Engineer: This site asks a binder to cover aromatic and aliphatic side chains without stranding the polar groups among them, which give up water when buried. The target is a Lar family restriction alleviation protein from Morganellaceae, and the binder is a helical minibinder of 83 residues.

Target sequence: MMNELKKCPLCNNDLLDEKSAAPNFKYIRCPRCGMAGAYGLSSEQAIHFWNTLPREDCAARNRRANSEN

Starting binder: SEDKTQLRGLVDTFSELAASGDSEDAYDAVRDILKGWARLFGVDSDEAQKLLAQIEKAAKERDEEKFISAAEKLVDIIVDAMS

A model of the two together, with the target as the first chain:
């Protein structure tokens, strides 16, 4: 089973690098803006954590625009 | 949350690599990860910028104690911003 990498949370770039600082230190980096914020003991864990980083979506935009509710 | 746990564990991960003599490539990774989290959560105070500079300097000097101390402080600031 493959984990899908979500786009960069800062610049929305979909071409991401899977980096390794050590055998047990894997992380994801966006080469466009330099965002590196997700790491793990394996590539699968780093991808999972990358995918859980907060991102703006339509519901969040609607909640901000509709703050009186 | 899982994000806060991962960020707080970043320095522990570095410390384990340093203890095993395998930290050479981890300095840049930790620095870049902390810069990314700070940008993501809008952390750009004078204190945060000073800590990032201390992190970069300690990485250049391979000063593990100063690197870890500055990184832990920056993590605390970022986690507060996530709240």
């Amino acid at each position: 089973m493959m984990n899908e990498l979500k786009k960069c949370p800062l610049c929305n770039n979909d071409l991401l690098d899977e980096k390794s600082a050590a055998p047990n230190f894997k992380y994801i980096r966006c080469p466009r803006c330099g965002m590196a914020g997700a790491y793990g003991l394996s590539s699968e864990q780093a991808i999972h954590f990358w995918n859980t980083l907060p991102r703006e979506d339509c519901a969040a935009r609607n909640r901000r625009a509709n703050s009186e509710n | 949350s899982e994000d806060k746990t991962q960020l707080r564990g970043l320095v522990d991960t570095f410390s384990e690599l340093a203890a095993s003599g395998d930290s050479e490539d981890a300095y840049d990774a930790v620095r870049d990860i902390l810069k990314g989290w700070a940008r993501l959560f809008g952390v750009d105070s004078d204190e945060a910028q000073k800590l990032l500079a201390q992190i970069e300097k300690a990485a250049k000097e391979r000063d593990e104690e100063k690197f870890i101390s500055a990184a832990e402080k920056l993590v605390d600031i970022i986690v507060d911003a996530m709240s």

Analyst: Every structure and outcome here is a computed prediction, with no experiment behind it.

Engineer: The starting design is the running best. Does the binder mutation K50R bring about stronger predicted binding?

Analyst: No, predicted binding about matches the start. Neither lysine nor arginine at this helix 3 position keeps in contact with the target, and K50 stays.

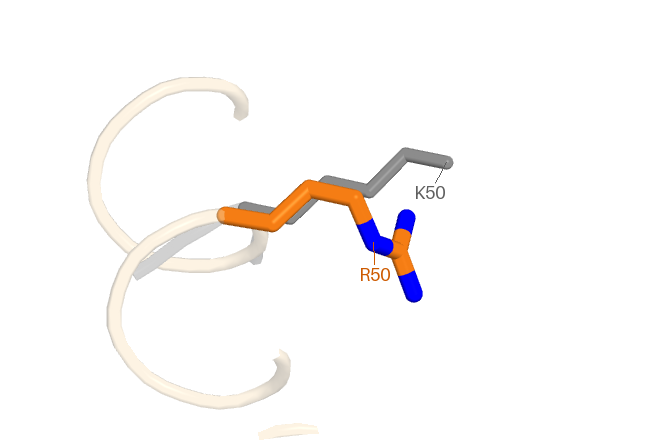
K50R, with no target residue near enough to draw; close-ups show the old side chain in gray, the new in orange and target residues in blue. Each close-up shows one of several predicted models, with close polar atoms joined by dashes; only those that persist from model to model count as bonds in the text.

Engineer: Good or bad for modelled binding: Q6I+L10I+A26T?

Analyst: Bad, so the design is dropped. On helix 1, I6 keeps target F49 but loses Y39, while I10 keeps target Y39 but loses F25. The backbone at binder positions 6, 9 and 10 stops hydrogen bonding to Y39. On helix 2, T26 meets target F25 as alanine did. Beta-branched side chains may fit poorly here, but no single mutation can be blamed.

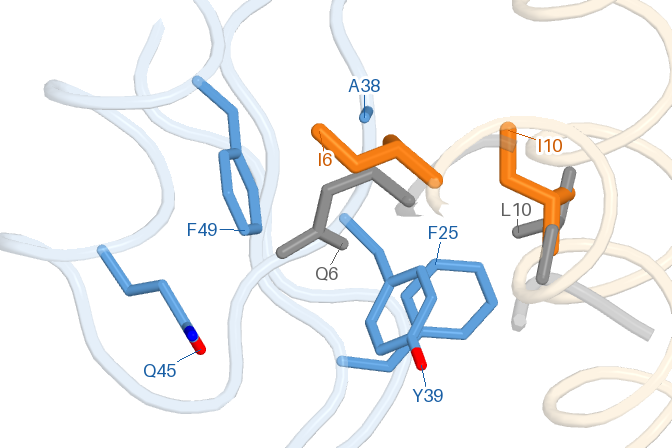
Q6I and L10I beside target F25, Y39 and F49.

Engineer: Might the D25E variant be expected to bind more poorly?

Analyst: No, expected binding is similar, and D25 stays. Either acid on helix 2 rests against target A21. Binder E2 loses its hydrogen bond to target H48, at no evident cost.

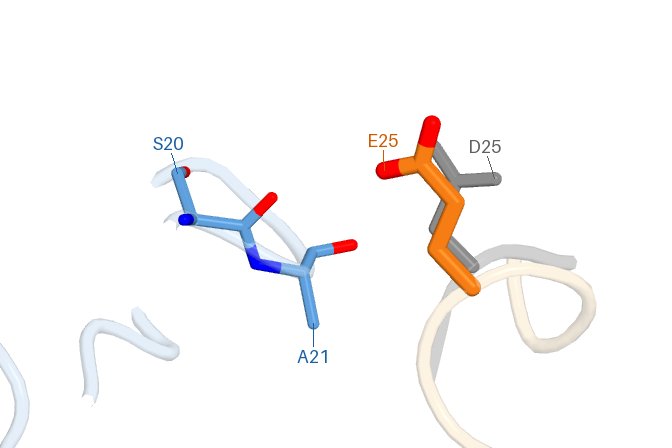
D25E beside target S20 and A21.

Engineer: Does D3M strengthen the binder's computed hold?

Analyst: No, computed binding stays roughly where it was. This helix 1 position trades a hydrogen bond to target T52 for packing against L53, perhaps an even exchange. It is not kept.

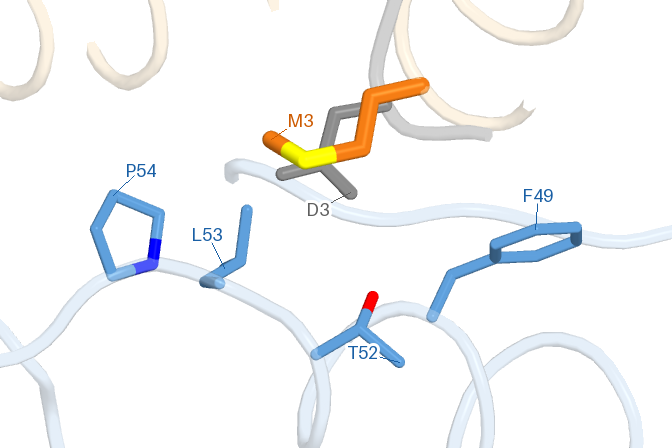
D3M near target F49, T52 and L53.

Engineer: What consequence does D3L have?

Analyst: Predicted binding is essentially unchanged, so D3 remains. Leucine lies against target T52 and L53 but, like methionine, gives up aspartate's hydrogen bond.

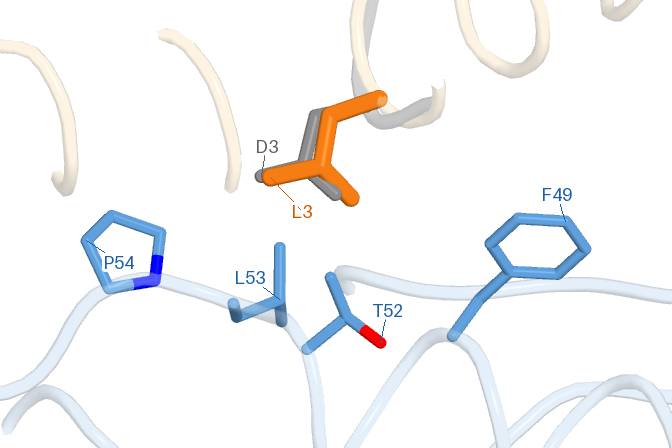
D3L near target T52, L53 and P54.

Engineer: Does G36K bring about stronger predicted binding than the running best?

Analyst: No, predicted binding weakens greatly, and glycine stays. Binder G36 on helix 2 only grazes target M35, and with lysine the binder cannot be placed reliably. There are no new contacts to interpret, but plausibly the helix passes too close to admit a long, charged side chain.

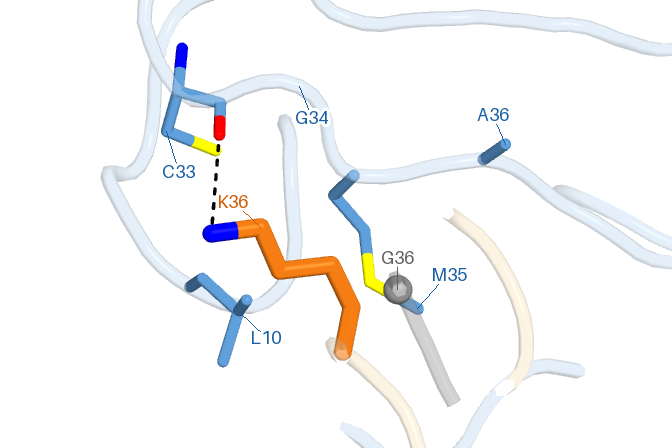
G36K with target L10, C33, G34, M35 and A36.

Engineer: Good or bad for modelled binding: Q6M+L17F+I33W?

Analyst: Bad, and none is kept. On helix 1, M6 retains only target F49 and F17 only target F25, while the binder's backbone hydrogen bonds to Y39 disappear. On helix 2, W33 gains target A38 and a hydrogen bond to the backbone of G37, but abandons isoleucine's contacts with F25, Y27 and Y39. Poorer coverage of those rings may be the cost, though the mutations' effects cannot be separated.

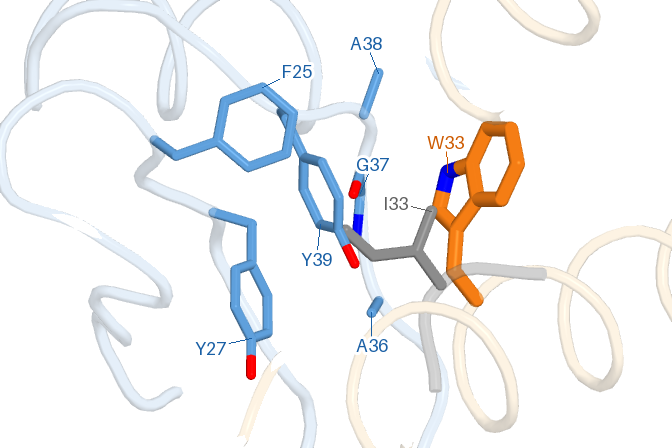
I33W among target F25, Y27, G37, A38 and Y39.

Engineer: Might D3S+Q6L+F41I be expected to bind more poorly?

Analyst: No, expected binding is similar, and the running best stands. Binder S3 lets go of target T52, and I41 on helix 2 lets go of target P54. Binder L6 stops packing against target Y39, but keeps its backbone hydrogen bond to that residue and its contact with F49. The contacts do not explain why these losses are tolerated.

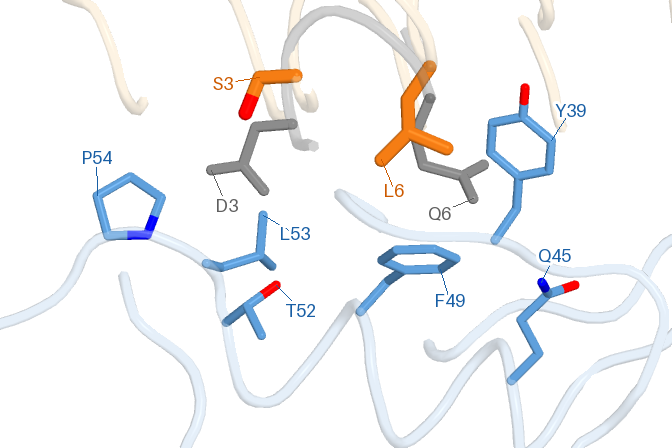
Q6L and D3S near target Y39, F49 and T52.

Engineer: Does R39W strengthen the computed hold on the target?

Analyst: No, computed binding gets weaker, so arginine stays. Both side chains reach from helix 2 to target L10, but only arginine hydrogen bonds to the backbone of target C33. Its flexible reach and guanidinium donors suit a backbone carbonyl, which may explain the result, although helix 1's hydrogen bonds also shift.

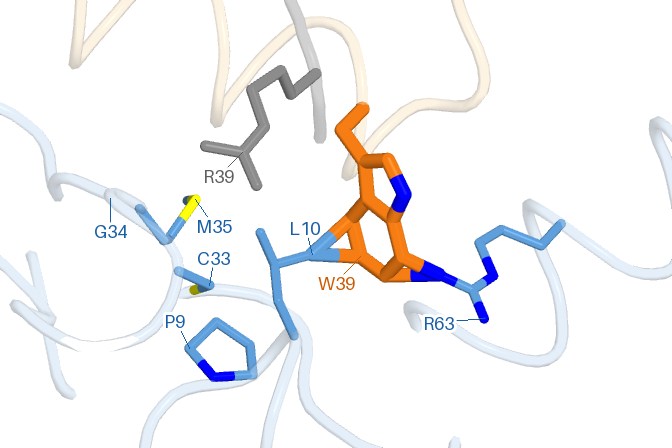
R39W beside target P9, L10 and C33.

Engineer: What consequence does W37H have?

Analyst: Predicted binding becomes much stronger, making this the running best. On helix 2, tryptophan touches target G37 and L53 and hydrogen bonds to the G37 backbone. Histidine bonds to the backbone of target A36 instead, and lies against G37 and A38. The smaller polar ring may fit this strand better. Helix 1 adjusts too: its backbone hydrogen bonds to target Y39 give way to one from binder T13, so they appear dispensable.

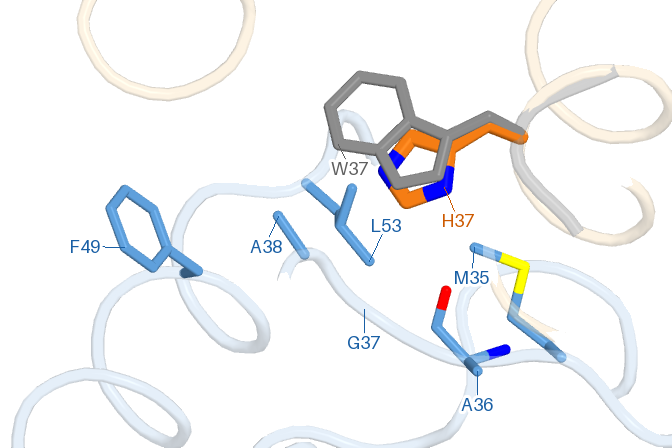
W37H with target A36, G37, A38 and L53.

Engineer: With H37 in place, does D3H bring about stronger predicted binding?

Analyst: Yes, stronger binding is predicted, and H3 joins the running best. In the H37 design, binder D3 merely brushes target F49. Histidine packs against F49 and L53 and hydrogen bonds to T52, while binder E2 gains packing against target H48. Combining packing with a hydrogen bond may be what methionine and leucine lack, though those designs have W37, so the comparison is imperfect.

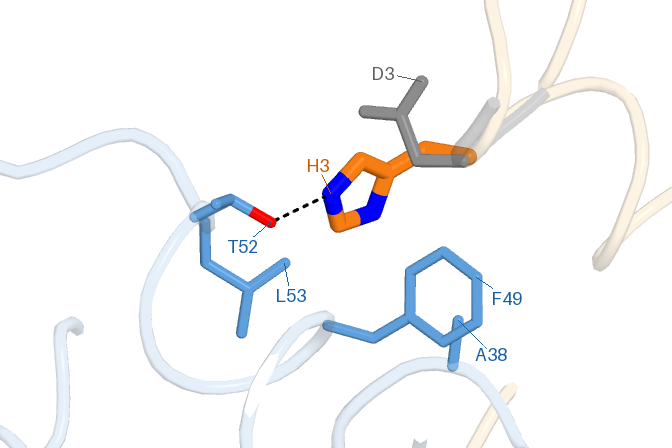
D3H beside target F49, T52 and L53.

Engineer: Good or bad for modelled binding: G9S+T13L+L74M?

Analyst: Good, and all three enter the running best. On helix 1, S9 hydrogen bonds to target Y39, which glycine hardly reaches. Binder L13 loses threonine's bond to Y39 but still covers that ring and target F25. M74 on helix 4, like the leucine before it, has no lasting target contact. Serine may take over the polar role while leucine supplies more hydrophobic surface, but credit belongs to the set.

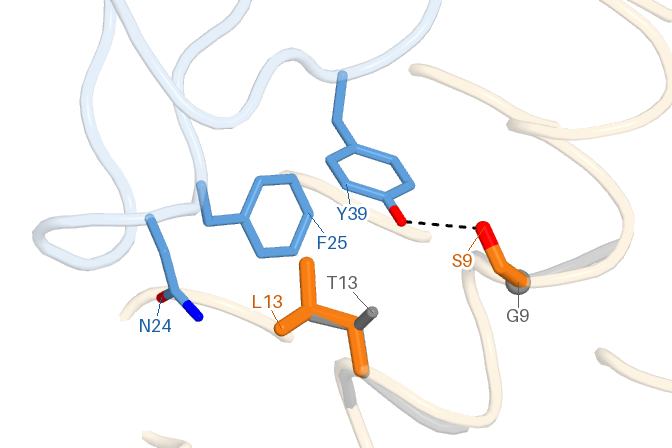
T13L and G9S beside target N24, F25 and Y39.

Engineer: Might E2H+Q6H+R39W be expected to bind more poorly?

Analyst: Yes, poorer binding is expected, and the design is set aside. On helix 1, H2 keeps target F49 but loses H48, while H6 preserves glutamine's contacts with target Y39 and F49. Binder W39 again forfeits the bond to target C33, and binder H3 loses its bond to T52. R39W is unfavorable alone in the starting design, so it is a reasonable suspect, though the others may contribute.

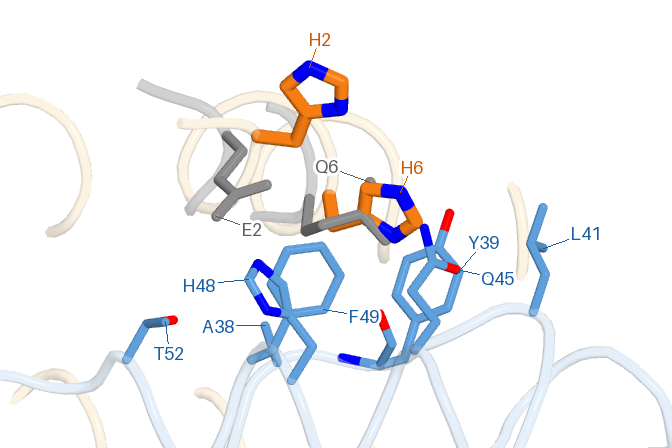
Q6H and E2H near target Y39, H48, F49 and T52.

Engineer: Does D25P strengthen the computed hold?

Analyst: No, computed binding stays about level, and proline is not adopted. It touches target A21 as aspartate does. Proline often disrupts helices, but is probably tolerated this near the start of helix 2.

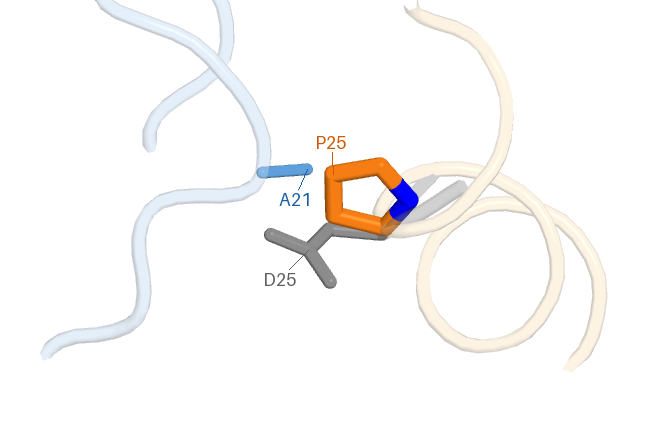
D25P beside target A21.

Engineer: What consequence does D25L have?

Analyst: Practically none for predicted binding, so D25 stays. Leucine also rests against target A21, suggesting that this contact depends little on charge or shape.

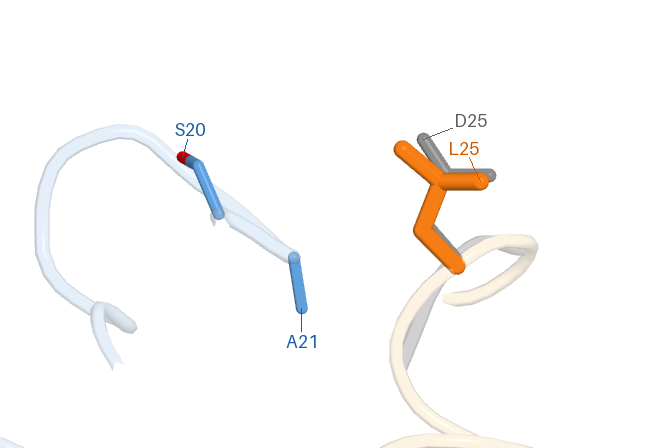
D25L beside target S20 and A21.

Engineer: Does F41L bring about stronger predicted binding?

Analyst: No, predicted binding about matches the running best, which keeps F41. Leucine loses phenylalanine's contact with target P54, as isoleucine does, so that contact seems to add little.

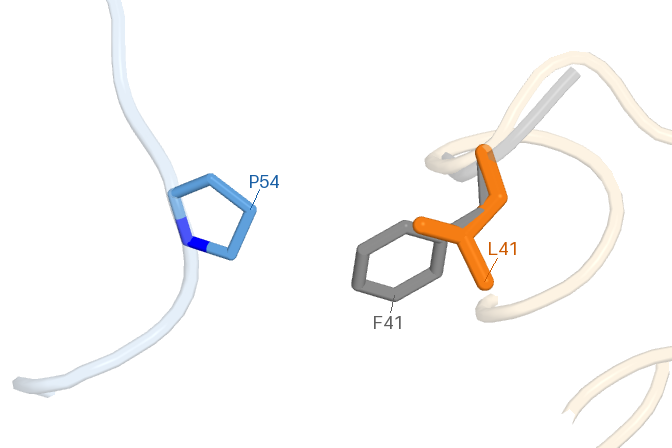
F41L near target P54.

Engineer: Which design is best overall?

Analyst: The one carrying D3H+G9S+T13L+W37H+L74M. It is predicted to bind far better than the start, and its interface is modelled with confidence.

Final binder: SEHKTQLRSLVDLFSELAASGDSEDAYDAVRDILKGHARLFGVDSDEAQKLLAQIEKAAKERDEEKFISAAEKMVDIIVDAMS

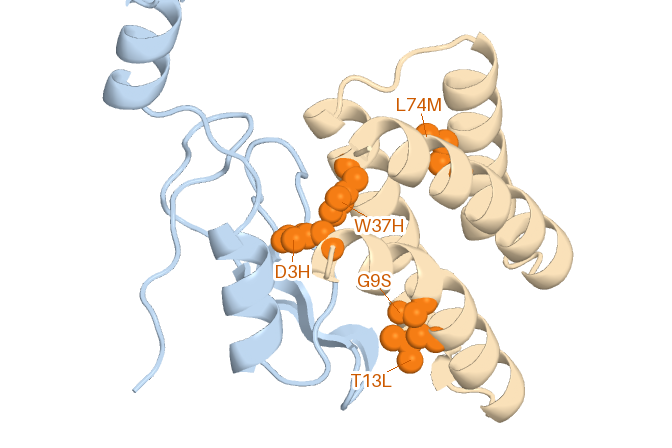
The final complex, with the target pale blue, the binder pale orange and side chains that differ from the start as orange spheres.

Engineer: What does this target want from a binder?

Analyst: The predictions favor hydrophobic packing bordered by well-placed hydrogen bonds. Aliphatic binder residues L10, L13, A29, V30 and I33 cover the target's aromatic patch of F25, Y27 and Y39, while binder L40 sits among target P9, L10, M35, L53 and P54.

The clearest preference is for histidine over tryptophan at binder position 37, against the target strand at A36 and G37. The predictions also favor histidine at binder 3, reaching target F49, T52 and L53, and arginine at binder 39, bonding to the target's C33 backbone. Binder Q6 and S9 supply polar partners for target Y39, with S9 supported only alongside L13 and M74.

They disfavor lysine in place of binder G36, tryptophan at binder 39, and the combinations that pull binder positions 10 or 33 off the aromatic patch. The substitutions at binder positions 25, 41 and 50 make little predicted difference.